A nanobody against a PaaI family thioesterase: candidate edits and their predicted effects

The target was a PaaI family thioesterase from Plantibacter, and the binder was a nanobody, a single antibody domain that meets its target mainly through three loops, CDR1 to CDR3. Structures and outcomes alike were computed: each effect was read from how a structure prediction model scored the interface, and no experiment has confirmed any of them.

Target sequence: MTERTTGPVSEVRSKTLEYRAPERDAKAVFSRSGIEQLRAMAAGEAADPPISSHVGLRVASVEEGDVVMTAEPDESHYNPIGSVHGGFFATVLDSVCGCAVHSTLPAGVGYTTLELKVSFLRPVTAETGTVTAHGWVTKGGRNAAFVEADLRDADGQVLATASSTCLIVRPDSGR

Starting nanobody sequence: DVQLQASGGGSVQAGGSLRLSCVASQNVSDFYAVGWYRQVPGSQRERVALIVLKLIYYAGSVEGRFTISRDNAKNSIYLQMNNLKPEDSAVYYCRAGSRRSYWGQGTQVTVSS

Predicted complex (target, then binder):
């Protein structure tokens, strides 16, 4: 019986991540409108959420209901068969969808994701390089927002698509 | 560190064209995102056109009329603006970025009826 494997698959790899502690006070987080908060993040004036360090997520551009982000797939995101895990796509697409919704909301109003559906169209590896996520609100309402997104490689090839539904959360409204 | 110099603004009648230029102090291909933004006094800057890697995004109000391009040999970013409307009047800024944003000085575009 062979007792162990050697070579690249068995070799231990390490990755160091740094992130800032998340803000715990919702009043501080929502003291600005969503678009102001996201633009501050894009400018480096506000901290990215900790999840961003895990996937290399960066805000590239923010407009009302329209957000572009980039992410950095690498080997630590792999599934057992050597391509980027579906969870990487879902993390990136959930983020861009949520940010697109957030960018439409005034100060004091938040959201929470109710549904995320991802269609995986092409595999991704570390050799794919930086991927770009684009999320846009297709319908905004008082109580719910509907948003779509795609994920593309550097050449514009669609790697995945998503749709999401978010609940709009208003403080002290009695609903 | 990085300096961006925007030029090419001016006054034009509605229906006219202008081409904006932005020259960077380092190779523009080193930035993953470059773009043009505009600002009307009293408002926030808004995105007009964006290149991320090879992907191009336009504001809906300018799609089909404006074209962004990048010329790596001239270290420049361009905005060709056709069929201009009075609503396009603004100060236009170029941006180059990665984890930091670098902005050019503005160039005024004025479109008269």
């Amino acid at each position: 019986m062979t007792e162990r494997t050697t070579g690249p698959v068995s070799e231990v790899r390490s990755k160091t991540l740094e992130y800032r502690a998340p803000e715990r006070d919702a009043k501080a987080v929502f003291s600005r409108s969503g678009i102001e908060q996201l633009r501050a993040m894009a400018a480096g004036e506000a901290a990215d959420p900790p999840i961003s360090s895990h996937v290399g997520l960066r805000v590239a551009s923010v407009e009302e209901g329209d957000v572009v982000m980039t992410a950095e797939p690498d080997e630590s995101h792999y599934n057992p068969i050597g391509s980027v895990h579906g969870g990487f796509f879902a993390t990136v697409l959930d983020s861009v969808c949520g940010c697109a919704v957030h960018s439409t909301l005034p100060a004091g109003v938040g959201y929470t994701t109710l549904e995320l559906k991802v269609s995986f169209l092409r595999p991704v590896t570390a050799e794919t390089g930086t991927v770009t996520a684009h999320g846009w609100v297709t319908k905004g309402g008082r109580n719910a927002a509907f948003v779509e997104a795609d994920l593309r490689d550097a050449d514009g090839q669609v790697l995945a698509t998503a749709s999401s539904t978010c609940l709009i959360v208003r403080p002290d409204s009695g609903r | 560190d990085v300096q961006l110099q925007a030029s090419g603004g001016g006054s034009v009648q509605a229906g006219g064209s202008l081409r904006l230029s932005c020259v960077a102090s380092q190779n523009v291909s080193d930035f993953y995102a470059v773009g043009w933004y505009r600002q009307v006094p009293g408002s926030q800057r808004e995105r007009v056109a964006l290149i991320v890697l090879k992907l191009i995004y336009y504001a809906g109000s300018v799609e089909g009329r404006f074209t962004i391009s990048r010329d790596n040999a001239k270290n420049s970013i361009y905005l060709q603006m056709n069929n201009l409307k009075p609503e396009d009047s603004a100060v236009y800024y170029c941006r180059a970025g990665s984890r930091r944003s670098y902005w050019g000085q503005g160039t005024q575009v004025t479109v008269s009826s």

Residues were numbered sequentially along each chain, not by an antibody scheme. In the starting model, CDR2 lay across the target's strands and a nearby loop. Binder L50 touched target S61, V52 met T132, and L53 sat against T130 and A154. Binder K54 paired its charge with target D155 and rested on A154, L55 covered T132 and R152, and Y57 lay against V68 and H134. In CDR1, binder Y32 leaned on target R58. In CDR3, binder R95 hydrogen-bonded to the backbone of target A60, while R99 sat near R58, a like charge. Two framework residues helped: Q44 hydrogen-bonded to target R39, and R47 engaged S61, E63 and D66, the last through a salt bridge. This design was the first running best.

The first candidate, K54M + Y57N, changed two CDR2 residues and was predicted to bind far more weakly. Binder K54 had paired with target D155, and Y57 had covered V68 and H134. The model did not settle on a reliable placement, so new contacts could not be read. Methionine has no charge to offer D155, which may explain part of the fall. The starting design stayed the running best.

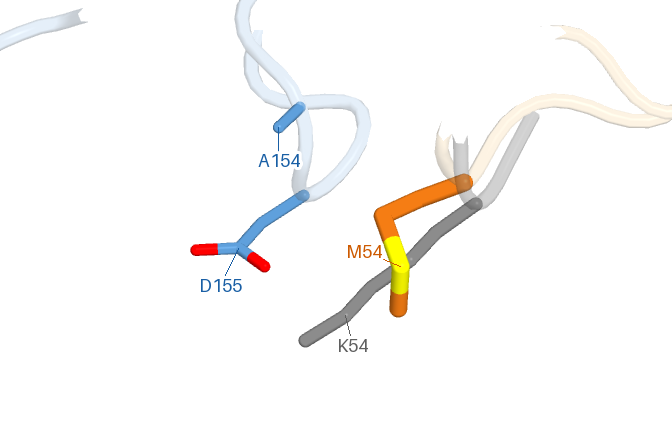
Close-up of K54M laid onto the earlier design's pose, with the old side chain gray, the new one orange, and target residues A154 and D155 blue. Dashes in these pictures mark polar contacts in a single prediction; a bond that most other predictions lack is treated as absent in the text.

The next candidate joined Y32G in CDR1 to K54L + Y57L in CDR2, and the predicted effect was strongly negative. Before the edits, the three side chains had met target R58, D155 with A154, and V68 with H134, respectively. Glycine has no side chain with which to cover R58, a likely cost, but the three edits could not be separated and the modelled placement was unreliable. None was kept.

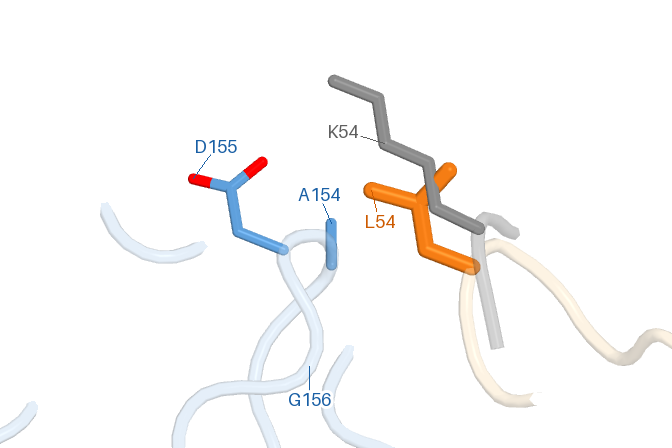
Close-up of K54L, with target residues A154, D155 and G156.

K54M + L55E then altered neighboring CDR2 positions and was expected to hurt binding badly. Binder L55 had lain against target T132 and R152, beside the K54 pairing with D155. Glutamate replaced an oily side chain with a charged one, probably a poor substitute for that contact, even with R152 close by. No dependable pose emerged, and the running best was unchanged.

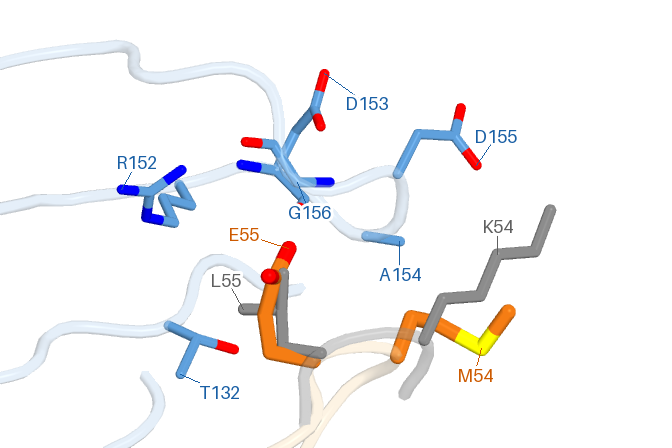
Close-up of L55E and K54M laid onto the earlier design's pose, with target residues T132, R152, D153, A154, D155 and G156.

L50A was a single edit in CDR2, and it was predicted to bind far worse. Leucine had touched target S61; alanine keeps the nonpolar character but is much smaller, so lost bulk is a plausible cause. That one modest contact does not fully explain so large a drop, and the variant's own pose was too uncertain to help. Leucine stayed.

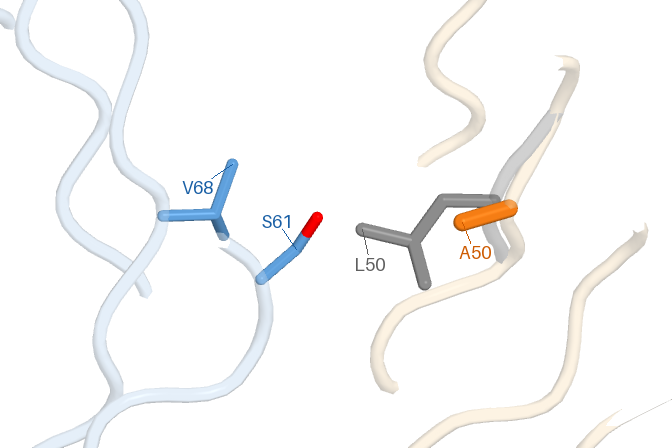
Close-up of L50A laid onto the earlier design's pose, with target residues S61 and V68.

L55Q + Y57T, again in CDR2, was likewise predicted to bind far more weakly. The original leucine had covered target T132 and R152, and the tyrosine had covered V68 and H134. Both replacements are more polar or smaller, which likely suited these surfaces less well. The model gave no trustworthy contacts for either new residue, and neither edit was carried forward.

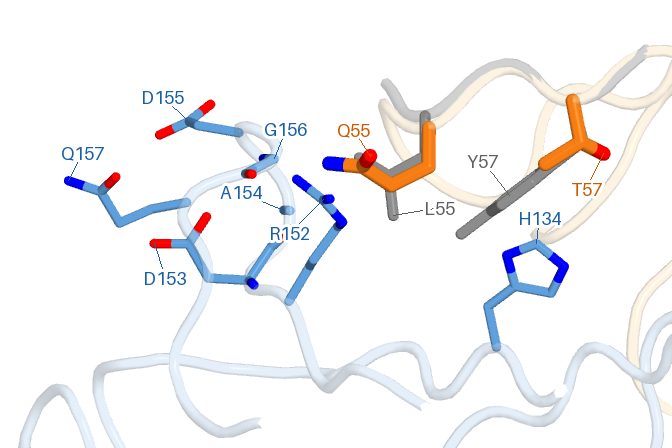
Close-up of L55Q and Y57T laid onto the earlier design's pose, with target residues H134, R152, D153, A154, D155, G156 and Q157.

L53Q, alone in CDR2, was predicted to bind far more tightly. Binder L53 had rested on target T130 and A154; Q53 kept both contacts and added hydrogen bonds to the T130 backbone and to T132. An amide side chain can form such bonds where leucine cannot, the likely source of the gain. L53Q was carried forward, and the design bearing it became the running best.

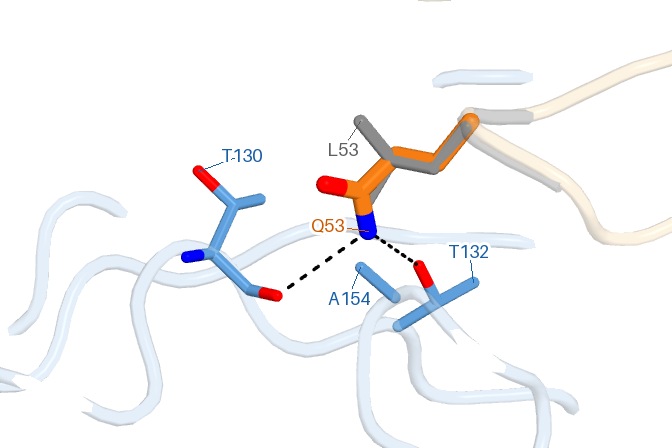
Close-up of L53Q, with target residues T130, T132 and A154.

K54N + R100L paired a CDR2 edit with one in CDR3, and the predicted effect was strongly negative. Binder K54 had held a salt bridge to target D155; N54 instead hydrogen-bonded to the A154 backbone. Neutral asparagine cannot replace that charge pairing, a probable cost. Position 100 made only slight contact before and after, but binder Y32 and R95 also lost hydrogen bonds, to the backbones of V59 and A60. Both edits were dropped.

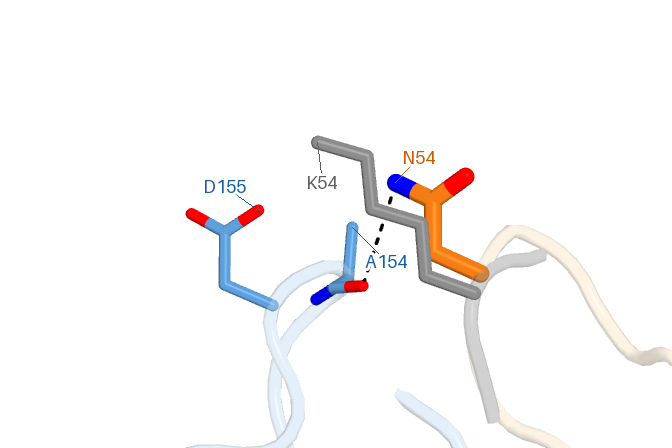
Close-up of K54N, with target residues A154 and D155.

L50N + V52H + R95W touched CDR2 twice and CDR3 once, and was predicted to bind far worse. In the running best, binder L50 met target S61 and V68, V52 met T132, and R95 hydrogen-bonded to the A60 backbone. Placing polar asparagine against V68 may have been unfavorable, but no edit was isolated and the pose was unreliable. The running best held.

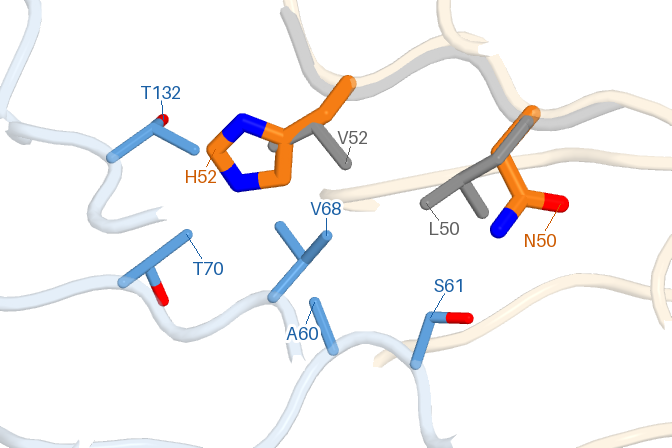
Close-up of V52H and L50N laid onto the earlier design's pose, with target residues A60, S61, V68, T70 and T132.

R99Y, a single CDR3 edit, was predicted to bind more weakly, though not drastically so. Arginine had sat near target R58, and tyrosine removed that like-charge clash, yet Y99 made only glancing contact with A42, G44 and R58. Binder L50 also lost its contact with V68, which may account for some of the decline. Arginine was retained.

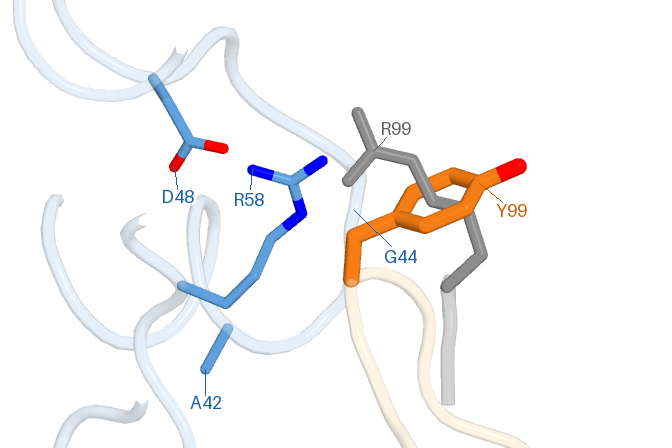
Close-up of R99Y, with target residues A42, G44, D48 and R58.

Y32I, in CDR1, left predicted binding about level. Binder Y32 had touched target R58 and A60 and hydrogen-bonded to the V59 backbone; I32 gave these up and lay against T130 instead. A new nonpolar contact perhaps offset the lost ones. Without a clear gain, the edit was not adopted, and Y32 remained.

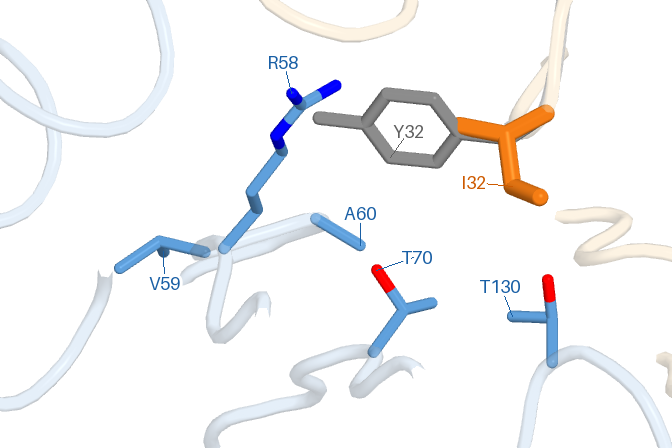
Close-up of Y32I, with target residues R58, V59, A60, T70 and T130.

L50Y + V52F + L55Y placed three aromatic rings in CDR2, and was expected to hurt binding severely. The smaller originals had covered target S61 and V68, T132, and T132 with R152 and G156, respectively. Crowding from the larger rings is a reasonable guess, but the model could not place the variant reliably. All three edits were set aside.

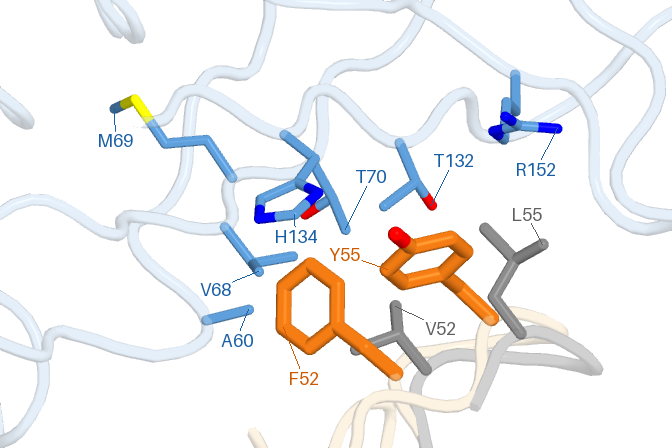
Close-up of V52F and L55Y laid onto the earlier design's pose, with target residues A60, V68, M69, T70, T132, H134 and R152.

Q53M + Y57F, both in CDR2, was predicted to bind far more weakly. M53 still touched target T130 and A154 but lost both hydrogen bonds that Q53 had made, to the T130 backbone and to T132. Methionine's side chain cannot form them in the same way, a likely reason. F57 kept the tyrosine's contacts with V68 and H134, while binder L50 lost its own with S61 and V68. Neither edit was kept.

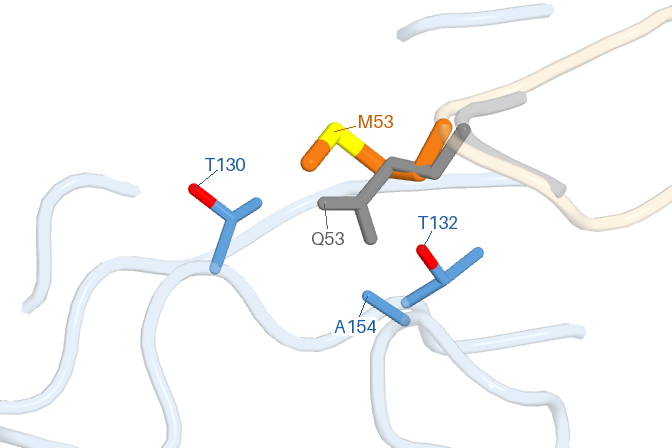
Close-up of Q53M, with target residues T130, T132 and A154.

K54V + Y57R was also predicted to bind far worse. These CDR2 edits took away the charge that had paired with target D155 and put a new one where tyrosine had covered V68 and H134. That reversal of character probably suited neither spot, though the pose was too uncertain to show how. The running best stood.

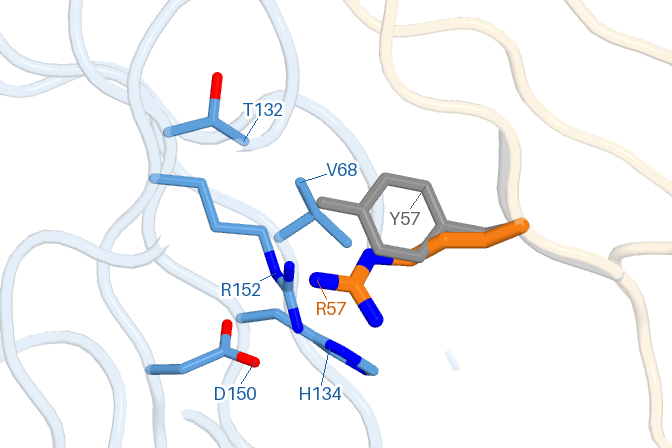
Close-up of Y57R laid onto the earlier design's pose, with target residues V68, T132, H134, D150 and R152.

A33H + Y57S combined CDR1 and CDR2 edits, and its predicted effect was strongly negative. Binder A33 had only brushed target A60, while Y57 had lain broadly against V68 and H134. Serine is too small to replace tyrosine's cover, one likely cause, but the added bulk of H33 could not be ruled out. With no reliable pose, both edits were discarded.

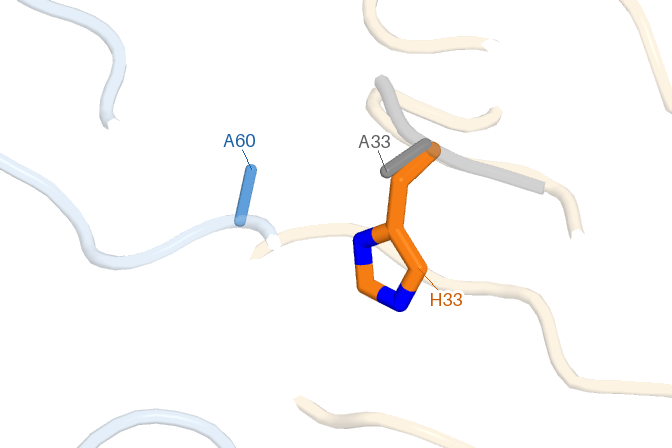
Close-up of A33H laid onto the earlier design's pose, with target residue A60.

L55F, tested alone in CDR2, was predicted to bind far more weakly. Leucine had fitted against target T132, R152 and G156. Phenylalanine is also nonpolar but larger, so the space there may be too tight for a ring; the unreliable pose left this unproven. L55 stayed.

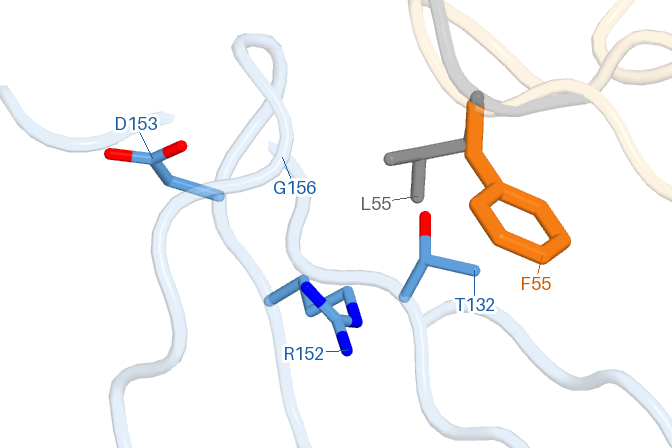
Close-up of L55F laid onto the earlier design's pose, with target residues T132, R152, D153 and G156.

Y32I + S98D + R99Q, one edit in CDR1 and two in CDR3, was predicted to bind better. I32 again exchanged contacts at target R58, A60 and V59 for one with T130. D98 and Q99 both lay lightly near R58, where an acid in place of serine and the loss of arginine's like charge may have eased the electrostatics. Y32I alone had been neutral, so the gain depended on the CDR3 edits or the combination. All three were carried forward into a new running best.

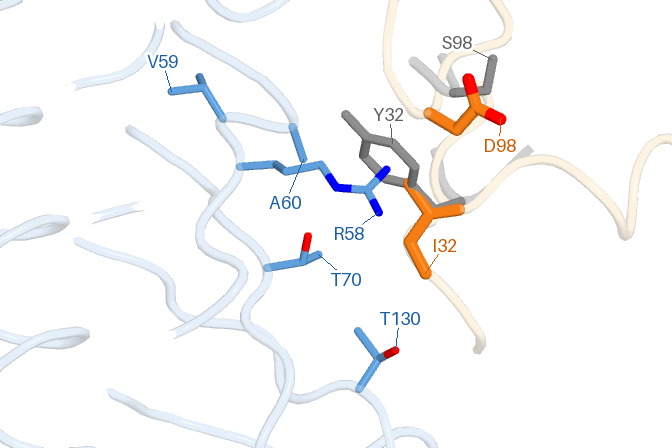
Close-up of Y32I and S98D, with target residues R58, V59, A60, T70 and T130.

Y57F + G97H, in CDR2 and CDR3, was expected to help. F57 held the same contacts with target V68 and H134. Position 97 had made no steady contact; H97 hydrogen-bonded to the backbones of A42 and V59 and lay against A42 and A60. Those added contacts plausibly outweighed lost ones from binder R47 to S61 and from L50 to S61 and V68, though the edits were not tested apart. Both were carried forward, and this design became the running best.

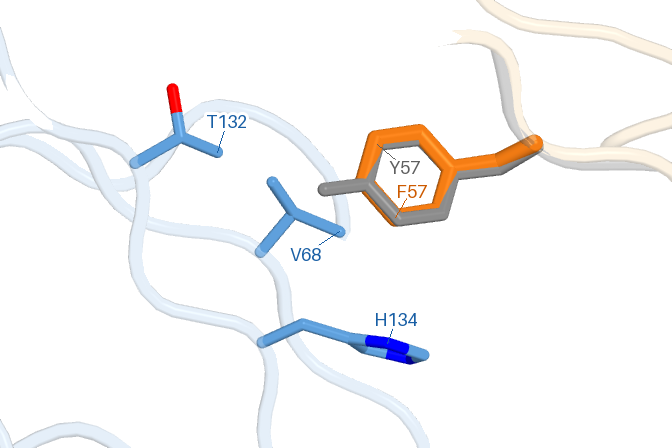
Close-up of Y57F, with target residues V68, T132 and H134.

F57Y + R100S + S101Y restored the CDR2 tyrosine and changed two CDR3 residues, and was predicted to bind far worse. Y57 kept the contacts with target V68 and H134, and Y101 gained several, including hydrogen bonds to D48 and the V59 backbone. Elsewhere, however, binder R47 lost its salt bridge with D66, Q53 its contact with T130, and H97 its hydrogen bond to the V59 backbone. The lost charge pairing may have mattered most. None of the edits was adopted.

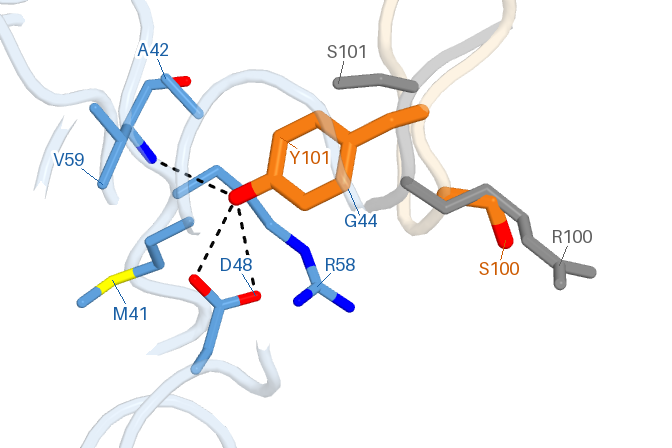
Close-up of S101Y and R100S, with the old binder laid onto the new pose and target residues M41, A42, G44, D48, R58 and V59.

The overall best was therefore the design carrying Y32I, L53Q, Y57F, G97H, S98D and R99Q, predicted to bind far more tightly than the starting nanobody.

Final nanobody sequence: DVQLQASGGGSVQAGGSLRLSCVASQNVSDFIAVGWYRQVPGSQRERVALIVQKLIFYAGSVEGRFTISRDNAKNSIYLQMNNLKPEDSAVYYCRAHDQRSYWGQGTQVTVSS

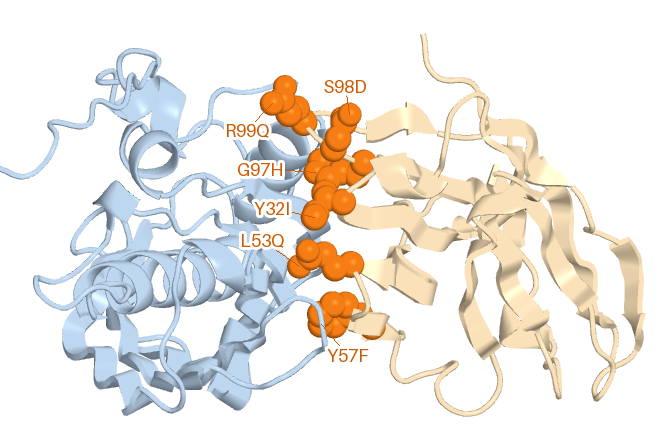
The whole final complex, with the target pale blue, the binder pale orange, and the side chains that differ from the start shown as orange spheres.

Taken together, the predictions favored a CDR2 that matches each patch of the target in turn. Position 53 had the clearest preference: glutamine, able to hydrogen-bond at target T130 while resting on A154. Position 55 favored leucine against T132, R152 and G156; phenylalanine alone was strongly unfavorable, and polar or larger replacements failed in combinations. Position 50 favored leucine over alanine, although its contacts came and went and were absent from the final model. Position 54 appeared to want lysine opposite D155, and position 57 an aromatic ring, tyrosine or phenylalanine, against V68 and H134. The evidence for both came only from joint edits. Valine at 52 and arginine at 95 remained the safer choices, again without isolated tests.

Around target R58, the predictions favored aspartate at 98 with glutamine at 99, as a set; tyrosine at 99 was worse, so removing the like charge was not enough by itself. Histidine at 97 looked useful for reaching A42, V59 and A60, though it arrived together with Y57F. Position 32 tolerated tyrosine or isoleucine. Framework R47, never edited, was worth protecting for its contacts with E63 and D66. The main things to avoid were losing the positive charge facing D155, shrinking or charging the side chain at 57, and enlarging the one at 55.